Biochemist: The target is a bacterial PEP-utilising enzyme mobile domain-containing protein: MRFTGVPAEPPPPVSGGETLRGWAAGVGRSTGRARALTEPDPGAIAEGEVLVARATDSSWTPVFLRAGGIVVERGGPLSHAAVVARELGVPAVLNVPAATAALDGRLVTVDGDRGEVVIHREPS
The starting binder is a nanobody: QVQLVESGGGLVQPGGSLRLSCAASGFTLTDYATGWFRQDPGKEREFVAALTRILGIPAYADSVKGRFTISRDNAKNTLYLQMNNPKPEDTAVYYCARAKTLRAARSPGGVDYWGQGTQVTVSS

Computed backbone of the complex, before any changes:
């Protein structure tokens, strides 16, 4: 496979214990079911679930208020996601490429202090 | 010394309105998350609403969303709760509360200072 000028493939979904890494934002640690959203719909996430999105802005604040943890594919330490997560005291990890594909529907732990997202193995 | 002094409680008819005030001293409102809890006799204190410290992002309990509005006047160092369309189930002692973050302010265990409480009675 050639990478010159070609977008990288997203990582495959994982089913065992695996850790994704990003920028630490927000403090603390939270475990919950991940919900990948493309629109800022607070009704699409249950209280305490983990929000996963490609990028967020101020219109996403109502979703952040329900989330127990936040994972965003794009965003740096000065982004709205970082600022709002710290204000709310909600663990957040930013700059996690392909997070929406890797995490949706999975049980995850968001560690906002270490910048890690642990995907938990679940029996099926 | 940190103090939170509530006022504005009393008797209100269903469908009316009432505004509670919480005068803060010994700290600046914009340095902490602040909010309101309520309590029936024999029950645990229940989260009603809170604001984040810098941005003033509001959060509400589902039971009051759309009817109650939290706000503050930073110049007066005073927190408010506007209670519109109150219902008999809103009858309680209302407490002003301070916490380090909004997430901490959502449970009694995260509150570090309480006010004395003000009784609100909604006639049945």
């Amino acid at each position: 496979m050639r990478f010159t000028g070609v977008p990288a493939e997203p990582p495959p979904p994982v089913s065992g214990g695996e850790t994704l890494r990003g920028w630490a934002a927000g403090v603390g640690r939270s475990t919950g079911r991940a919900r990948a959203l493309t629109e800022p719909d607070p009704g699409a996430i249950a209280e305490g679930e983990v929000l996963v999105a490609r990028a967020t802005d101020s219109s996403w604040t109502p979703v952040f208020l329900r989330a127990g943890g936040i994972v965003v594919e794009r965003g740096g330490p000065l982004s709205h996601a970082a600022v709002v997560a710290r204000e709310l005291g909600v663990p957040a990890v930013l700059n996690v490429p392909a997070a929406t594909a890797a995490l949706d529907g999975r049980l995850v732990t968001v560690d906002g202090d270490r910048g890690e997202v642990v995907i938990h193995r679940e029996p099926s | 010394q940190v103090q939170l002094v509530e006022s504005g409680g009393g008797l209100v008819q269903p469908g009316g309105s009432l505004r509670l005030s919480c005068a803060a001293s010994g700290f600046t409102l914009t340095d902490y998350a602040t909010g309101w809890f309520r309590q029936d006799p024999g029950k645990e204190r229940e989260f009603v609403a809170a604001l984040t410290r810098i941005l003033g992002i509001p959060a509400y309990a589902d039971s009051v969303k759309g009817r109650f509005t939290i706000s503050r006047d930073n110049a007066k160092n005073t927190l408010y709760l506007q209670m519109n369309n109150p219902k008999p189930e809103d009858t309680a002692v209302y407490y002003c509360a301070r916490a380090k973050t909004l997430r901490a302010a959502r449970s009694p265990g995260g509150v570090d200072y309480w006010g004395q409480g003000t009784q609100v009675t909604v006639s049945s």
How does it sit, with each chain numbered sequentially?

Structural biologist: All structures and outcomes here are computed, not measured. The binder's CDR2 loop hydrogen-bonds to target Glu87 through Thr52 and the backbones of Ile54 and Leu55, while its Ile57 rests against target Thr61, Leu65 and Val84. In CDR3, residues 101 to 103 cover target Leu88 and Gly89, and Arg106 forms a salt bridge with target Glu47.

Biochemist: Does changing the binder's arginine 106 to glycine compromise binding?

Structural biologist: Yes, predicted binding falls, so the starting design remains our reference, the best so far. Glycine cannot form the salt bridge to target Glu47, which may be why no reliable binding arrangement emerges.

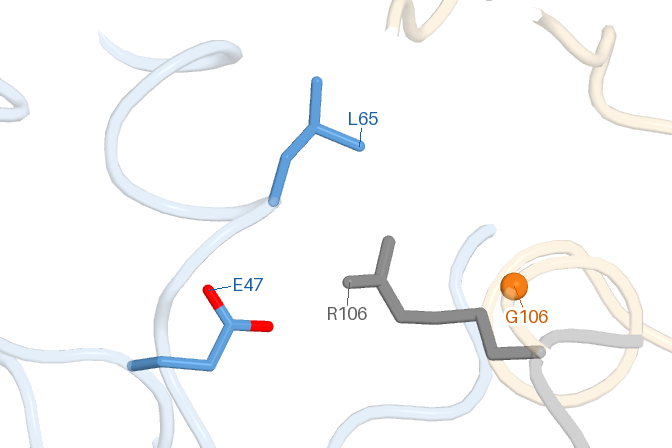
Arginine 106 to glycine, with the old side chain gray, the new residue orange, and target Glu47 and Leu65 blue. Each close-up shows one of several predicted models, with close polar atoms joined by dashes; the text counts only contacts that most of the models share.

Biochemist: Would you expect leucine 55 to lysine to destabilise the complex?

Structural biologist: Yes, the complex is likely destabilised. Leucine lies against target Glu87, whereas this candidate cannot be placed with confidence. Despite that nearby acid, the position seems to prefer a hydrophobic side chain to a positive charge.

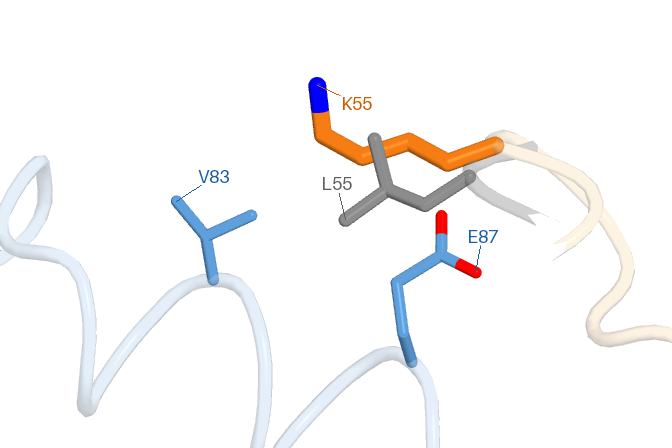
Leucine 55 to lysine, beside target Val83 and Glu87.

Biochemist: Does proline 58 to threonine give the target a stronger partner?

Structural biologist: Yes, a stronger predicted partner, which becomes the reference. Either residue only grazes target Leu65. Elsewhere, binder Leu55 now reaches target Val84, binder Ile57 meets target Leu88 as binder Thr52 leaves it, and binder Leu102 gains a backbone-to-backbone hydrogen bond with target Glu87. Removing proline's rigid ring may let the loops settle differently.

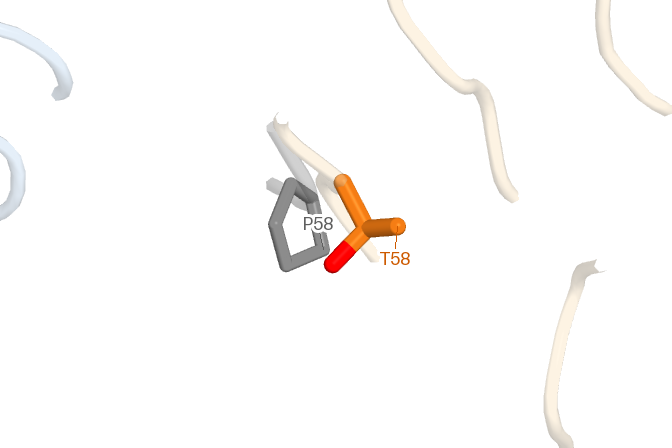
Proline 58 to threonine, with no target residue close enough to draw.

Biochemist: I'm considering ordering the arginine 103 to asparagine candidate. Does it bind better or worse?

Structural biologist: Better, by prediction, and it becomes the reference. Asparagine keeps the backbone pairing with target Leu88, adds another hydrogen bond to that backbone and nestles against the residue, as binder Thr101 now does too. A short amide probably fits this edge better than a long, charged chain.

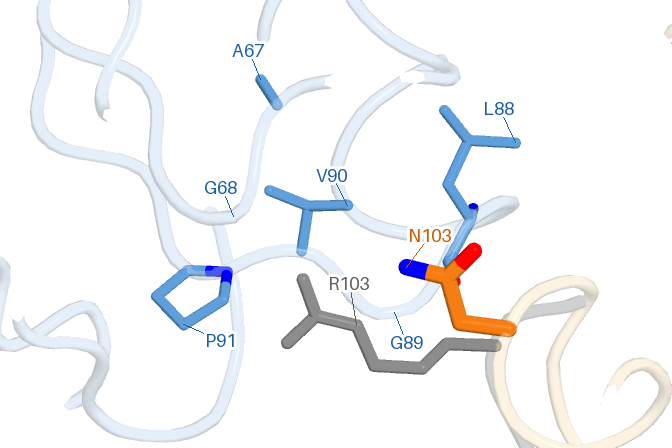
Arginine 103 to asparagine, among target residues including Leu88, Gly89 and Val90.

Biochemist: Is isoleucine 57 to valine bad news for binding?

Structural biologist: Yes, modelled binding suffers. Isoleucine spans target Thr61, Val84 and Leu88, while valine retains only Thr61. One carbon smaller, it apparently underfills this largely hydrophobic patch.

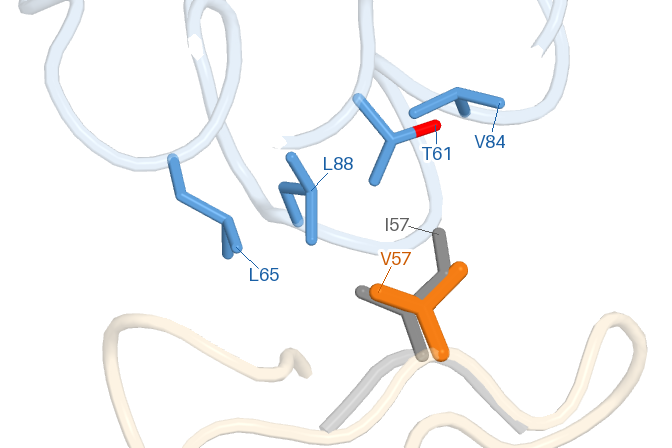
Isoleucine 57 to valine, facing target Thr61, Leu65, Val84 and Leu88.

Biochemist: Does serine 107 to aspartate compromise binding?

Structural biologist: No, it is predicted to roughly match the reference, which keeps serine. Neither residue makes a lasting contact with the target.

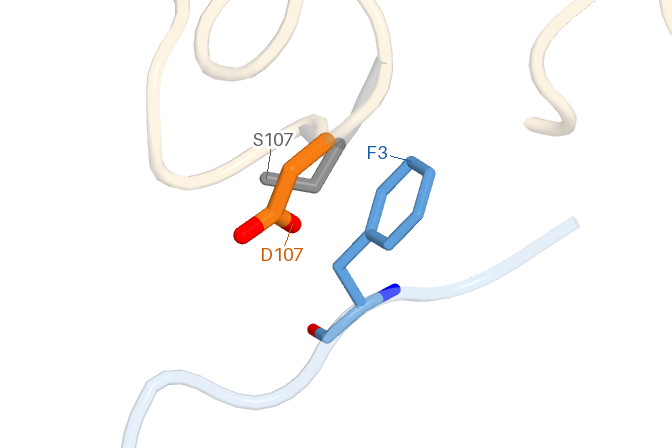
Serine 107 to aspartate near target Phe3, with the old binder laid onto the new pose.

Biochemist: Would leucine 102 to aspartate destabilise the complex?

Structural biologist: Yes, the expected loss is large. Leucine leans on target Leu88 and pairs its backbone with that of target Glu87. With aspartate, no dependable arrangement is found, plausibly because burying a charge against a hydrophobic surface is costly.

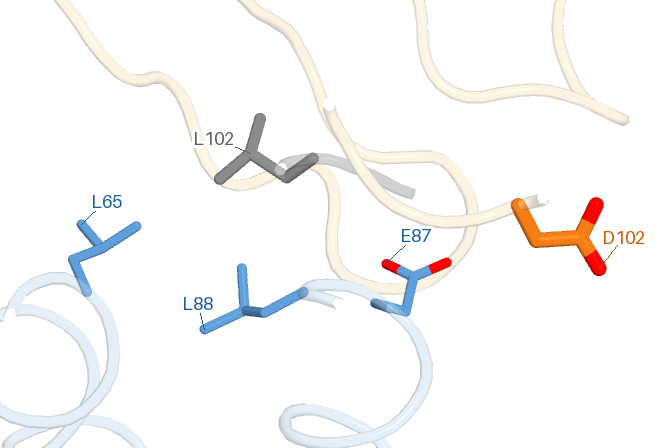
Leucine 102 to aspartate, laid onto the earlier design's pose, with target Leu65, Glu87 and Leu88.

Biochemist: Does arginine 53 to isoleucine make a stronger partner?

Structural biologist: No, a weaker one in the prediction. Both residues merely brush target Glu87, so the contacts don't explain the drop.

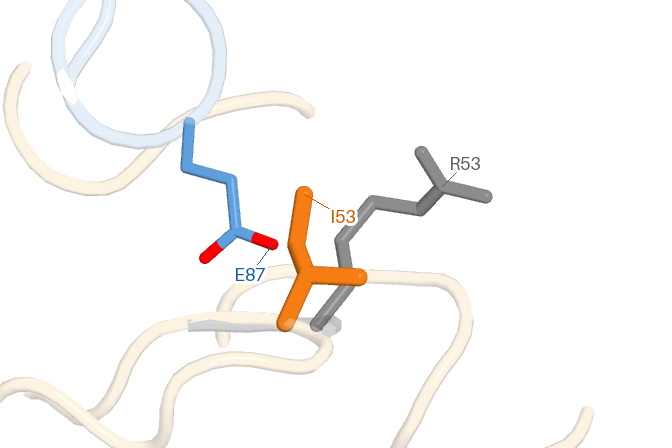
Arginine 53 to isoleucine, beside target Glu87.

Biochemist: Suppose I order leucine 55 to tryptophan. Is binding better or worse?

Structural biologist: Worse; predicted binding drops steeply. Tryptophan keeps the contacts with target Val83 and Glu87, including the hydrogen bond, but trades target Val84 for His80. Its broad ring may be too bulky to sit where leucine does.

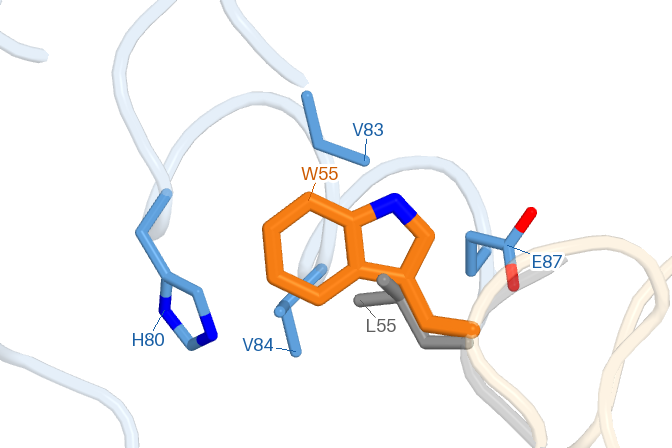
Leucine 55 to tryptophan, with target His80, Val83, Val84 and Glu87.

Biochemist: Is leucine 102 to isoleucine bad news?

Structural biologist: Yes, computed binding suffers badly. Isoleucine still touches target Leu88 but loses the backbone bond to target Glu87. Binder Thr101 and Asn103 also lose their packing against target Leu88, and binder Leu55 leaves target Val83. Branching closer to the backbone probably disturbs the loop, suggesting that hydrophobicity alone is not enough.

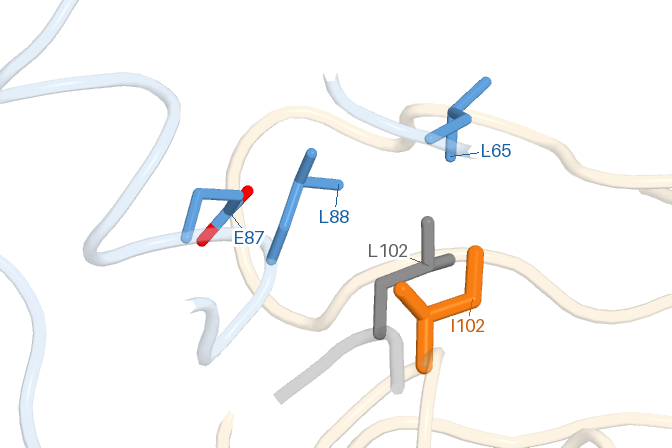
Leucine 102 to isoleucine, near target Leu65, Glu87 and Leu88.

Biochemist: Does threonine 101 to lysine compromise binding?

Structural biologist: Yes, severely, according to the prediction. Lysine keeps contact with target Gly89 but not Leu88. Hydrogen bonds from binder Leu102 to target Glu87 and from binder Asn103's side chain to target Leu88 also disappear, so the long, charged chain may dislodge its neighbours.

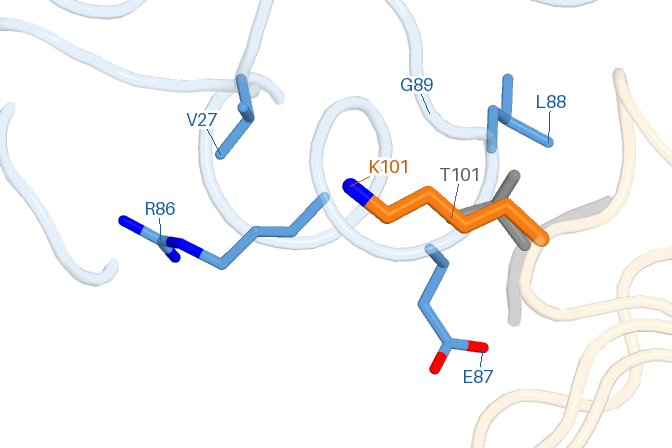
Threonine 101 to lysine, with target Val27 and Arg86 through Gly89.

Biochemist: Would you expect arginine 53 to glycine to destabilise the complex?

Structural biologist: No, it is likely stabilised, and this candidate becomes the reference. Where arginine only skims target Glu87, glycine forms a backbone hydrogen bond to it, although binder Arg106 loses a bond to the backbone of target Leu65. Glycine may permit a turn that both arginine and isoleucine resist.

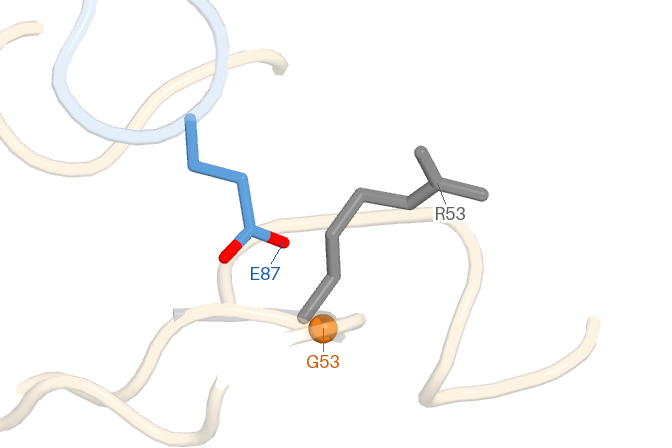
Arginine 53 to glycine, beside target Glu87.

Biochemist: On this reference, does isoleucine 57 to valine give a stronger partner?

Structural biologist: No, a weaker one is predicted. Valine holds on to target Thr61, Leu65 and Leu88 but again misses Val84, which suggests that isoleucine's extra reach matters.

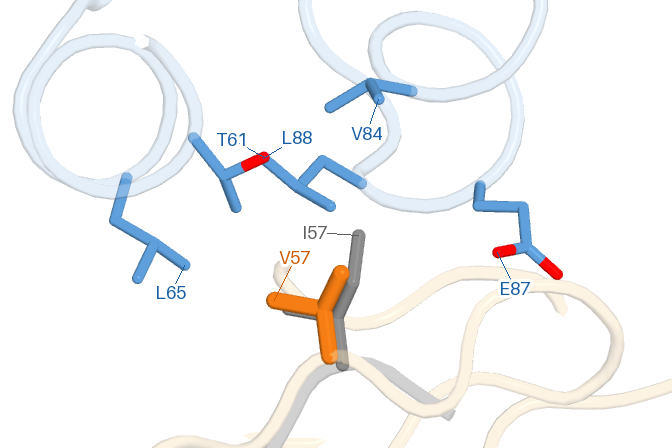
Isoleucine 57 to valine, with target Thr61, Leu65, Val84, Glu87 and Leu88.

Biochemist: If I order serine 107 to aspartate in this background, is binding better or worse?

Structural biologist: Neither; modelled binding is about the same, and serine stays. Both residues still lack a consistent partner on the target.

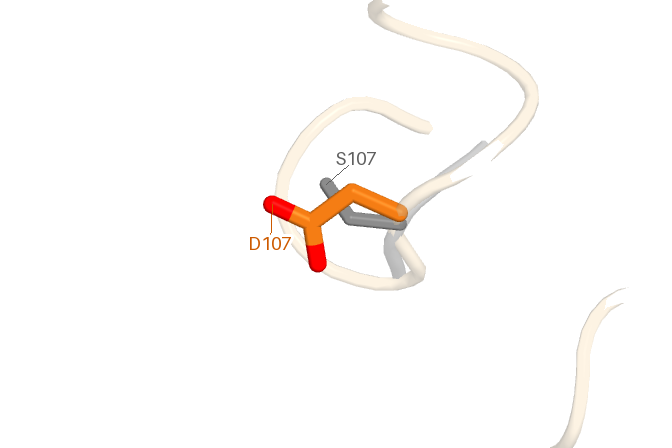
Serine 107 to aspartate, with no target residue near enough to show.

Biochemist: Is threonine 58 to alanine bad news?

Structural biologist: No, the prediction is neutral, and threonine stays. Alanine likewise just brushes target Leu65, while binder Arg106 regains its bond to that residue's backbone. The earlier gain therefore probably owes more to removing proline than to adding threonine.

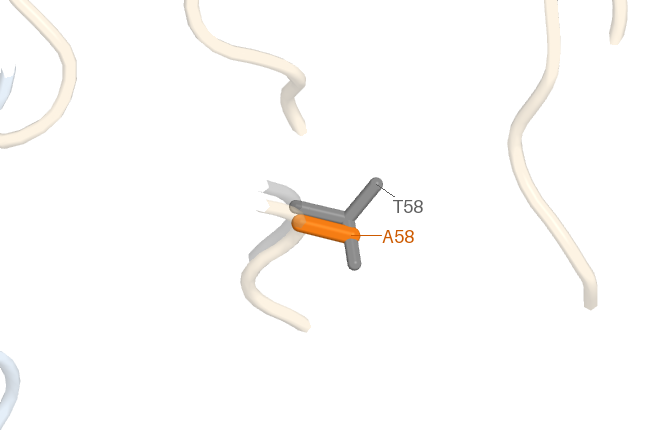
Threonine 58 to alanine, with no target residue within drawing distance.

Biochemist: Which design is best overall?

Structural biologist: The one with three substitutions: proline 58 to threonine, arginine 103 to asparagine and arginine 53 to glycine. It is predicted to bind far better than the start, with a confidently modelled interface.
Its sequence is: QVQLVESGGGLVQPGGSLRLSCAASGFTLTDYATGWFRQDPGKEREFVAALTGILGITAYADSVKGRFTISRDNAKNTLYLQMNNPKPEDTAVYYCARAKTLNAARSPGGVDYWGQGTQVTVSS

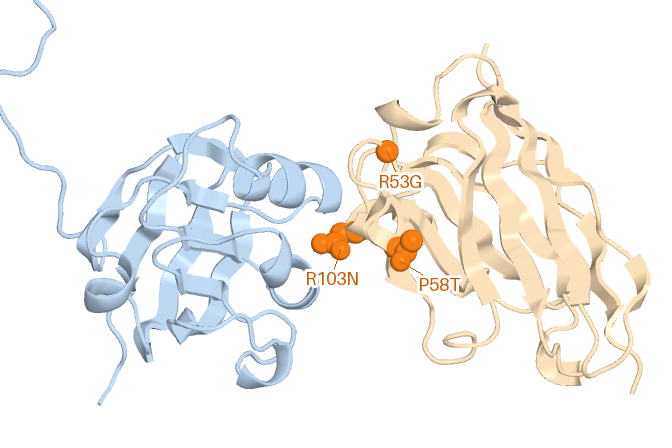
The final complex, with the target pale blue, the binder pale orange and side chains that differ from the start as orange spheres.

Biochemist: What does this target want from a binder?

Structural biologist: The predictions favor gripping the helix end at target Glu87 and Leu88 with two loops. In the binder's CDR2, Thr52 and the backbones of residues 53 to 55 hydrogen-bond to that glutamate, helped by glycine at 53. Binder Leu55 and Ile57 supply medium-sized hydrophobic side chains for the patch around target Val84. In CDR3, compact Thr101, hydrophobic Leu102 and the short amide of Asn103 gather around target Leu88.

They favor avoiding isoleucine at binder position 53, lysine or tryptophan at 55, valine at 57, proline at 58, lysine at 101, and aspartate or even isoleucine at 102. Glycine at 106 also fares worse, though Arg106 is not among the final design's steady contacts. There is more freedom at the margins, where 58 accepts threonine or alanine and 107 accepts serine or aspartate.